# Designing a minibinder against a DUF1499 protein

How can one small protein cover exposed hydrophobic side chains while also satisfying the polar groups between them? That is the problem at this site on the DUF1499 domain-containing protein from Prochlorothrix hollandica, where leucines and a tyrosine lie among charged residues and stretches of loop backbone.

Target sequence: MFLKLSGQRPTNLGVTKGQLAPCPSSPNCVSSQADSSDAVHYIAPLALNGIKAGAAIAQLQAIIAALPRTTVIEASKTYLYVEFTSQLLGYVDDVEFFVDNKAKAVQVRSASRLGQSDLGVNRKRIETIRRQFTPGS

Starting binder: MDKKLKEKLSYITEEDASDFKKFKELFPNKSEEFIIDVLKEKLNEKYKKNFTSEEVKEVFKKVLQ

Backbone model:
């Protein structure tokens, strides 16, 4: 394969004034900070349930370390950015977690770099992580 | 459905399906034959199986339903 399917790492990710980057119009992005009426892009944040930001980030890193083909790009006490790479064709999804103490939640964004459709992969990824982060929810 | 194809379909993950759909979207001007040949090579590499072009066409149809 001579084609570059990983895409280019975005330059606009991270937290700005308490916000992760918005989703683009394409349906291959979910964000907990999207409008809750936007069924395409909205996903519920992860509940903190009283744990501190550093503990939440550490727990997320442990969950992610058990998942295949992940690379941690940036980690701090309140922020975690991970690349997920598909096995078949090597597409990359960018996944971010931001501990928002004001909201008492972990804000999330999971987005594909390329294409339009993801067949729900970004949403399903976040729901899988949610189940391991907050069992029973 | 052929028993061998049903077994091969059982290996296909949602991630694989998403990859197939993205590939078609990114290369809309490539022939079906080109797309099928690339996907066949990748599936055989990943699963260590001997998918035929016809089997890959059926996988692609099922994924896009």
């Amino acid at each position: 394969m001579f084609l570059k399917l990983s895409g280019q790492r975005p330059t606009n990710l991270g937290v700005t004034k308490g916000q992760l980057a918005p989703c683009p119009s394409s349906p291959n992005c979910v964000s907990s900070q999207a409008d809750s009426s936007d069924a395409v892009h909205y996903i519920a944040p992860l509940a903190l349930n009283g744990i501190k930001a550093g503990a939440a980030i550490a727990q997320l890193q442990a969950i992610i370390a058990a998942l295949p083909r992940t690379t941690v790009i940036e980690a701090s006490k309140t922020y975690l950015y991970v690349e997920f790479t598909s096995q078949l064709l090597g597409y990359v999804d960018d996944v971010e977690f931001f501990v928002d103490n004001k909201a008492k939640a972990v804000q999330v964004r999971s987005a594909s770099r390329l294409g339009q459709s993801d067949l729900g992969v970004n949403r399903k990824r976040i729901e899988t992580i949610r189940r391991q982060f907050t069992p029973g929810s | 459905m052929d028993k061998k194809l049903k077994e091969k379909l059982s290996y296909i993950t949602e991630e694989d399906a998403s990859d197939f759909k993205k590939f078609k979207e990114l290369f809309p001007n490539k022939s079906e034959e080109f797309i099928i040949d690339v996907l066949k090579e990748k599936l055989n590499e990943k699963y260590k199986k001997n998918f035929t072009s016809e089997e890959v066409k059926e996988v692609f149809k099922k994924v896009l339903q």

The 65-residue binder meets the site mainly through its second and third helices. Each trial makes one mutation in the parent, meaning the best design so far. All structures and binding effects here are computed estimates that await experimental confirmation.

## Trial 1: D19E

Binder Asp19, in helix 2, hydrogen-bonds to target Ser86 and the Leu89 backbone while resting against Leu88, Leu89 and Tyr91. Does D19E affect binding?

Prediction: It doesn't appear to, and the parent stays. Glutamate keeps these contacts and adds hydrogen bonds to the target backbone at Gln87 and Leu88. Binder Glu14, Glu15 and Ser18 each lose a contact, which may cancel the gain.

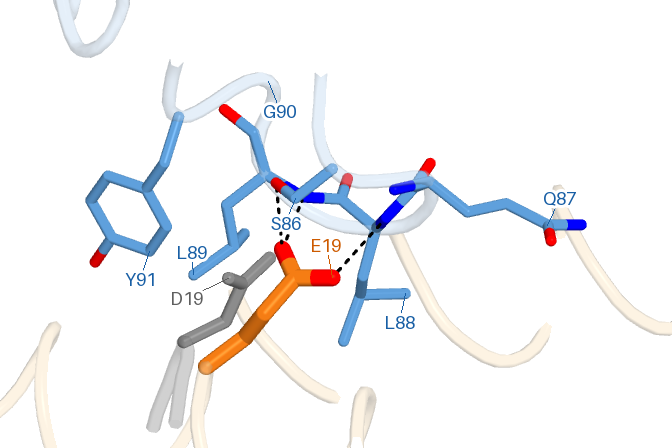
D19E beside target Ser86 to Tyr91, with the old side chain gray, the new one orange and target residues blue. Only one of the repeated predictions is pictured each time, with dashes for its possible hydrogen bonds; the text follows the consensus of the predictions, so the two can differ.

## Trial 2: D19N

Asparagine keeps the size of binder Asp19 but removes its charge beside target Ser86 and the Leu89 backbone. Does D19N improve recognition of the target?

Prediction: No, recognition worsens. No reliable bound arrangement emerges, but a plausible explanation is that this loop prefers a carboxylate as its hydrogen-bond acceptor.

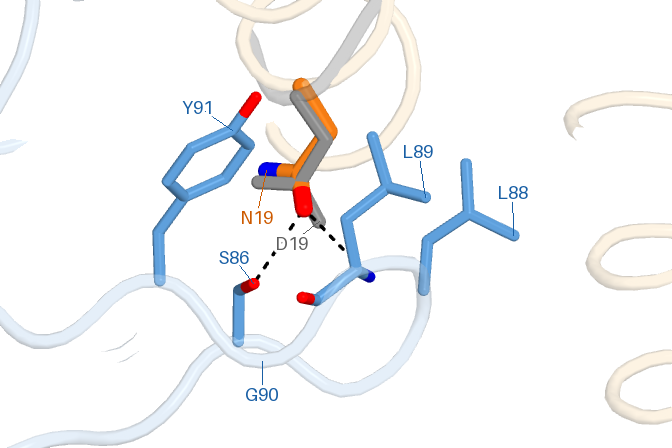
D19N with target Ser86, Leu88, Leu89 and Tyr91.

## Trial 3: D19Y

Tyrosine puts a large ring where binder Asp19 meets target Ser86 and Leu89. Does D19Y weaken or strengthen the association?

Prediction: It weakens it greatly, and the binder cannot be placed with confidence. Added bulk probably compounds the loss of charge, and Asp19 stays.

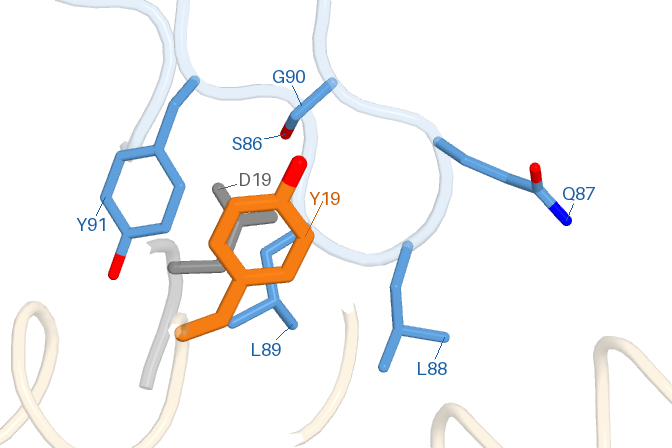
D19Y with target Ser86 to Tyr91.

## Trial 4: K21Y

Binder Lys21, in helix 2, lies against target Ser117 and Leu119. Does K21Y change how the binder binds?

Prediction: Apparently not, so lysine remains. Tyrosine touches only target Leu119, and its ring seems to offer no net advantage.

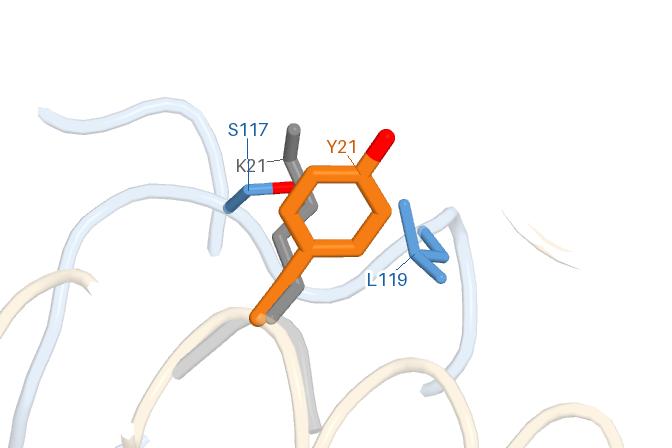
K21Y with target Ser117 and Leu119.

## Trial 5: K21G

Glycine removes the side chain with which binder Lys21 reaches target Ser117 and Leu119. Does K21G confer better recognition?

Prediction: No; recognition is about the same, and the parent stays. Glycine makes no lasting contact, while binder Glu25 trades a hydrogen bond to target Ser117 for contact with Gly115. The lysine probably contributes little.

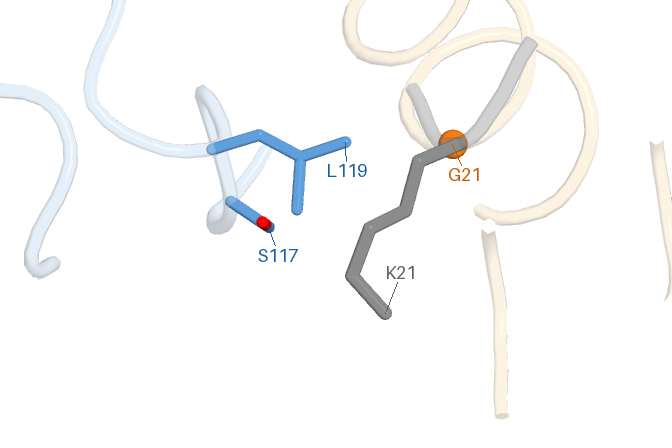
K21G with target Ser117 and Leu119.

## Trial 6: D16E

Binder Asp16, in helix 2, sits against target Leu88. Does lengthening it by one carbon through D16E loosen or tighten the association?

Prediction: It loosens it, and the mutation is dropped. The complex is too uncertain to assign contacts. With charge unchanged, side-chain length is the likely issue.

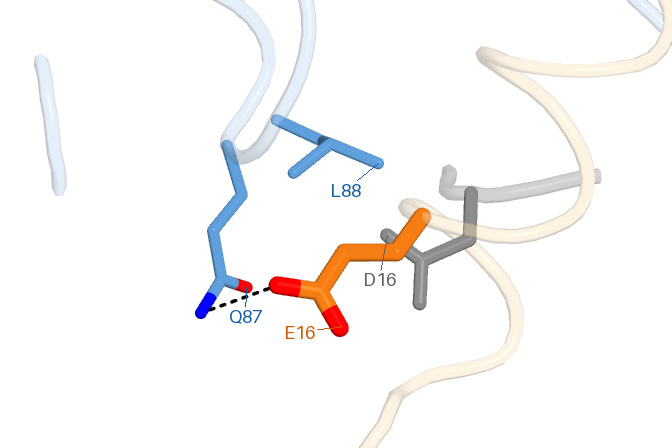
D16E with target Gln87 and Leu88.

## Trial 7: L26K

Binder Leu26, at the end of helix 2, nestles against target Tyr91 and Leu114. Does L26K affect binding?

Prediction: It seems to: binding weakens, so leucine stays. Lysine only grazes target Leu5 and Tyr91, and binder Glu25 loses a hydrogen bond to target Ser117. A flexible, charged chain probably covers this hydrophobic patch poorly.

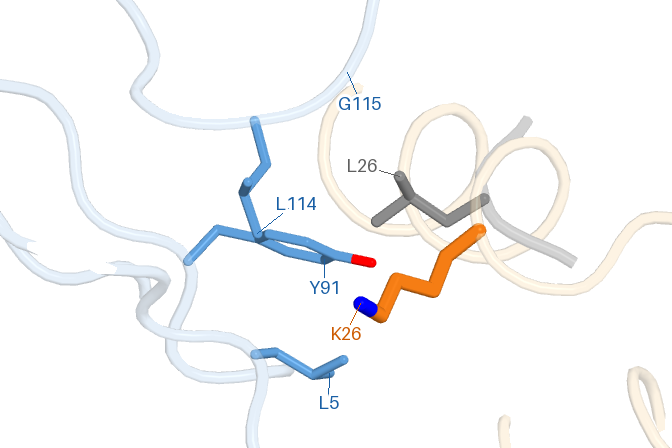
L26K with target Leu5, Tyr91 and Leu114.

## Trial 8: F27A

Binder Phe27, in the loop after helix 2, touches target Leu3 and Leu5. Does removing its ring through F27A improve recognition?

Prediction: Yes, recognition improves, and this variant becomes the parent. Alanine has no persistent target contact, and binder Lys22 stops touching target Asp118. These losses do not explain the gain.

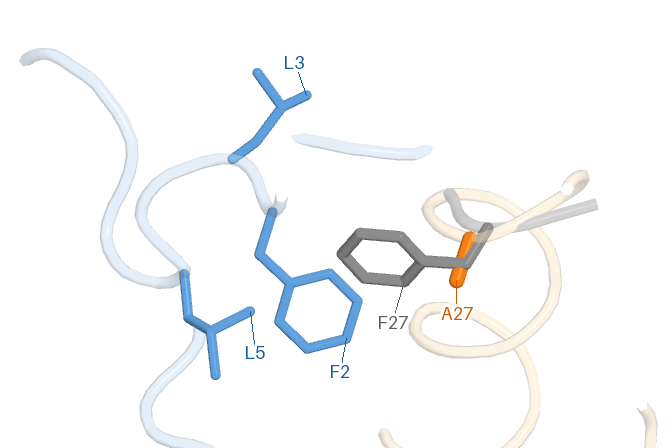
F27A with target Phe2, Leu3 and Leu5.

## Trial 9: D16I

Isoleucine replaces binder Asp16 with a branched hydrocarbon beside target Leu88. Does D16I weaken or strengthen the association?

Prediction: It weakens it sharply and is discarded. Isoleucine touches target Gln87 and Leu88, and binder Asp19 gains a hydrogen bond to the target's Leu88 backbone, so the contacts do not account for the drop. Together with D16E, this suggests a preference for a short, polar side chain.

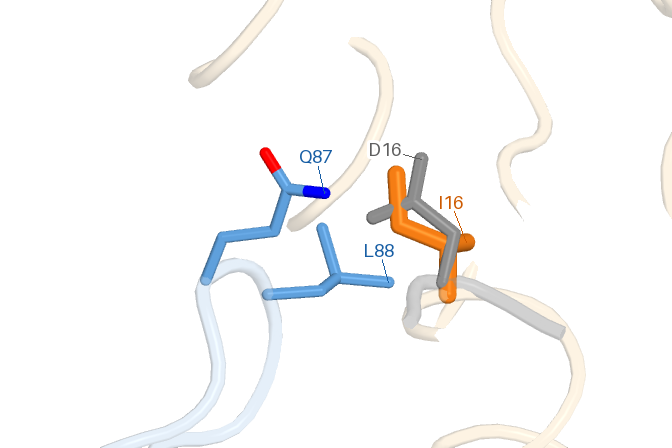
D16I with target Gln87 and Leu88.

## Trial 10: E14D

Binder Glu14, in helix 2, leans on target Lys124 and forms a salt bridge with it. Does E14D alter binding?

Prediction: It doesn't appear to, and glutamate stays. Aspartate gives up the packing but keeps the salt bridge, which suggests that either acid can serve.

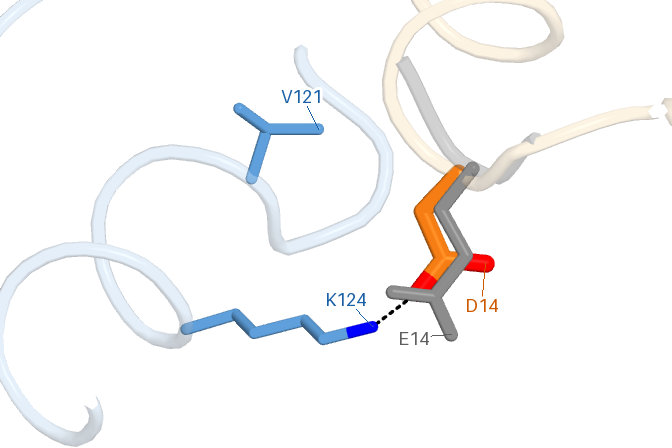
E14D with target Val121 and Lys124.

## Trial 11: L43E

Binder Leu43, in helix 3, presses against target Leu88. Does L43E confer improved recognition?

Prediction: No, recognition becomes far worse, so leucine remains. Glutamate still reaches target Leu88, but binder Lys46 no longer does. Holding a carboxylate against hydrocarbon probably strips away its water without supplying a polar partner.

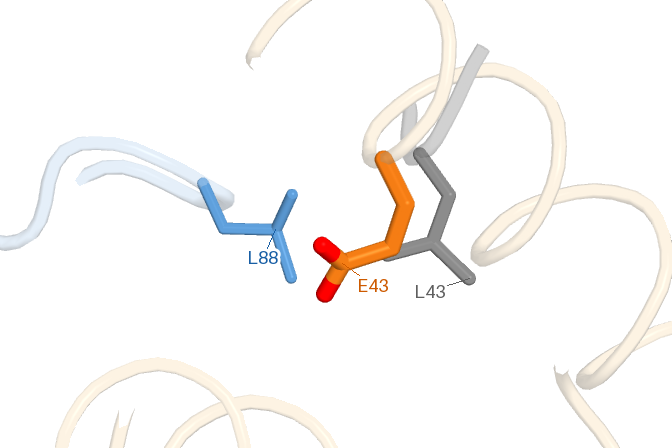
L43E with target Leu88.

## Trial 12: S18A

Binder Ser18, in helix 2, touches target Asp118 and Leu119 and hydrogen-bonds to the Asp118 backbone. Does S18A weaken or strengthen the association?

Prediction: It does neither, and serine stays. Alanine keeps the packing without the hydrogen bond, while binder Lys22 gains one to the target's Leu114 backbone. The hydroxyl seems dispensable, or its loss is offset.

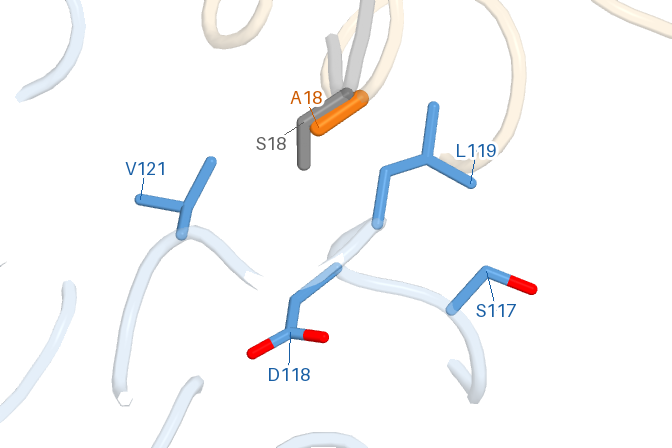
S18A with target Ser117, Asp118 and Leu119.

## Trial 13: K46V

Binder Lys46, in helix 3, lies along target Gln87 and Leu88. Does K46V affect binding?

Prediction: It seems to: binding improves, and K46V joins F27A in the parent. Valine touches target Leu88, and binder Tyr47 gains a hydrogen bond to target Gln87. A compact nonpolar residue may suit the leucine while leaving room for that bond.

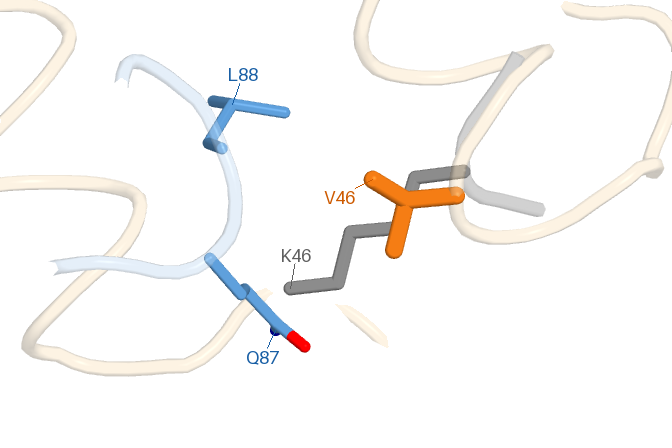
K46V with target Gln87 and Leu88.

## Trial 14: E15F

Binder Glu15, in helix 2, forms a salt bridge with target Arg69, touches Ser86 and hydrogen-bonds to the Gln87 backbone. Does E15F improve recognition?

Prediction: No, recognition worsens greatly, and glutamate stays. Phenylalanine instead meets target Val121, as binder Ser18 now does too. That packing probably cannot replace the lost charge pair and hydrogen bond.

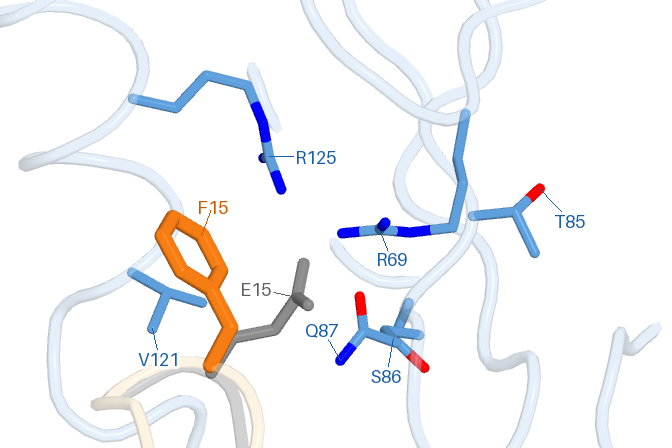
E15F with target Arg69, Ser86, Gln87 and Val121.

## Trial 15: F23L

Binder Phe23, in helix 2, rests on target Leu89. Does F23L loosen or tighten the association?

Prediction: It does neither, leaving the parent unchanged. Leucine keeps that contact, and its backbone hydrogen-bonds to target Tyr91. A hydrophobic side chain seems sufficient here even without a ring.

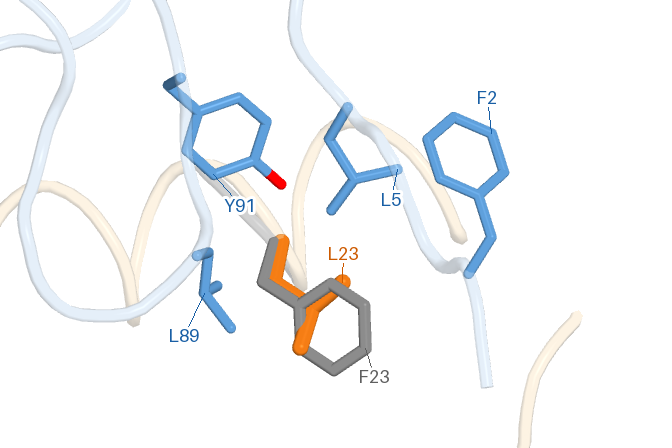
F23L with target Phe2, Leu5, Leu89 and Tyr91.

## Trial 16: F20M

Binder Phe20, in helix 2, contacts target Leu88. Does F20M make a difference to binding?

Prediction: It seems to: binding improves, and F20M is carried forward. Methionine keeps the contact, and binder Glu25 gains packing against target Ser117. The flexible chain may fit around the leucine better than a rigid ring, though the contacts leave this unsettled.

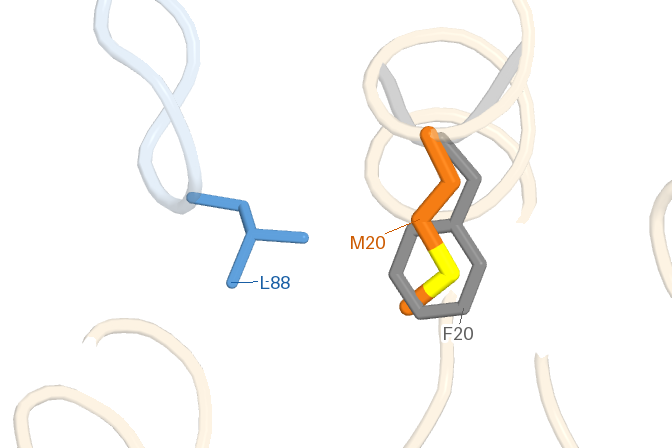
F20M with target Leu88.

## Trial 17: E14D

In a parent now carrying F27A, K46V and F20M, binder Glu14 still pairs with target Lys124. Does E14D improve recognition in this setting?

Prediction: No; recognition is essentially unaffected, and glutamate remains. The salt bridge again survives, so the acid's length seems unimportant.

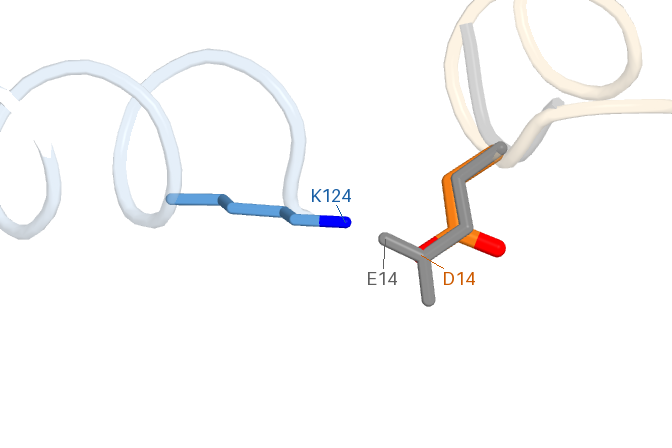
E14D with target Lys124.

## Trial 18: D16E

Binder Asp16 now hydrogen-bonds to target Gln87 as well as touching Leu88. Does D16E weaken or strengthen this parent's association?

Prediction: It weakens it, and aspartate stays. Glutamate still touches target Leu88, but neither it nor binder Tyr47 hydrogen-bonds to target Gln87. As before, the extra length probably disturbs a close fit.

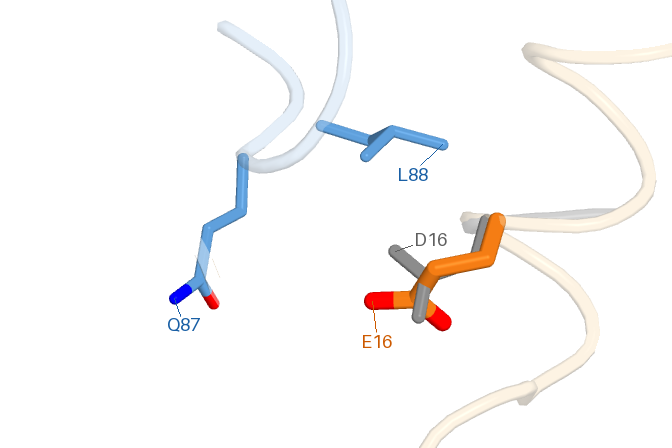
D16E with target Gln87 and Leu88.

## Trial 19: D2S

Binder Asp2, in a loop at the start of the chain, has no stable target contact. Does D2S affect binding?

Prediction: It doesn't appear to, and the parent stands. Serine also makes no lasting contact, which likely explains the indifference, although binder Glu25 loses its packing against target Gln116.

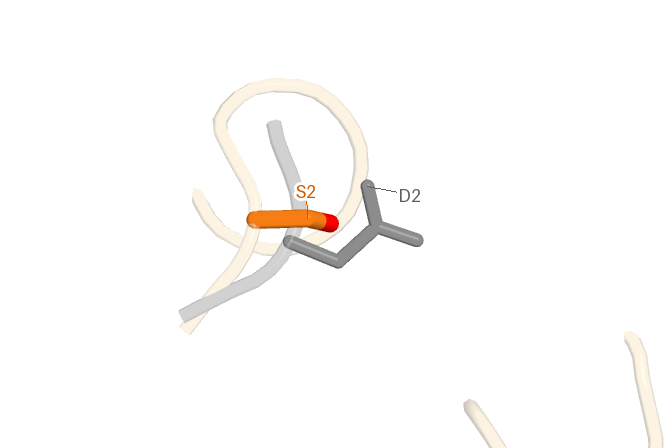
D2S, with no target residue near enough to draw.

## What does this target want from a binder?

The best design combines F20M, F27A and K46V. Its interface is modelled with confidence, and it is predicted to bind far better than the starting design.

Final binder: MDKKLKEKLSYITEEDASDMKKFKELAPNKSEEFIIDVLKEKLNEVYKKNFTSEEVKEVFKKVLQ

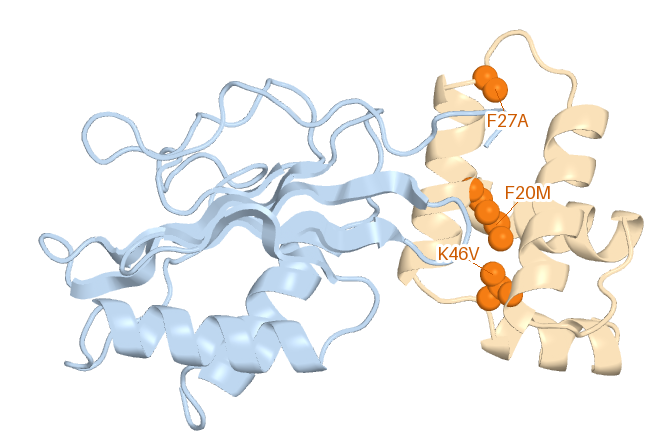
The final complex, with the target pale blue, the binder pale orange and the side chains changed by F20M, F27A and K46V as orange spheres.

The predictions favor well-placed acids on binder helix 2: Glu15 toward target Arg69 and the Gln87 backbone, the short Asp16 beside target Gln87, and aspartate or glutamate at position 19 for target Ser86 and the adjoining backbone. Binder Lys22 and Glu25 add hydrogen bonds along target Ser112 to Ser117, though no trial mutates them.

The predictions also favor nonpolar cover, with binder Met20, Leu43 and Val46 around target Leu88, phenylalanine or leucine at binder position 23 on target Leu89, and binder Leu26 on target Tyr91 and Leu114. Alanine is preferred to phenylalanine at binder position 27, while positions 2, 14, 18 and 21 tolerate the changes tried.

On this computed evidence, a binder should avoid charged replacements for its Leu26 and Leu43, loss of the acid at position 15 or 19, and a longer or hydrophobic residue at position 16.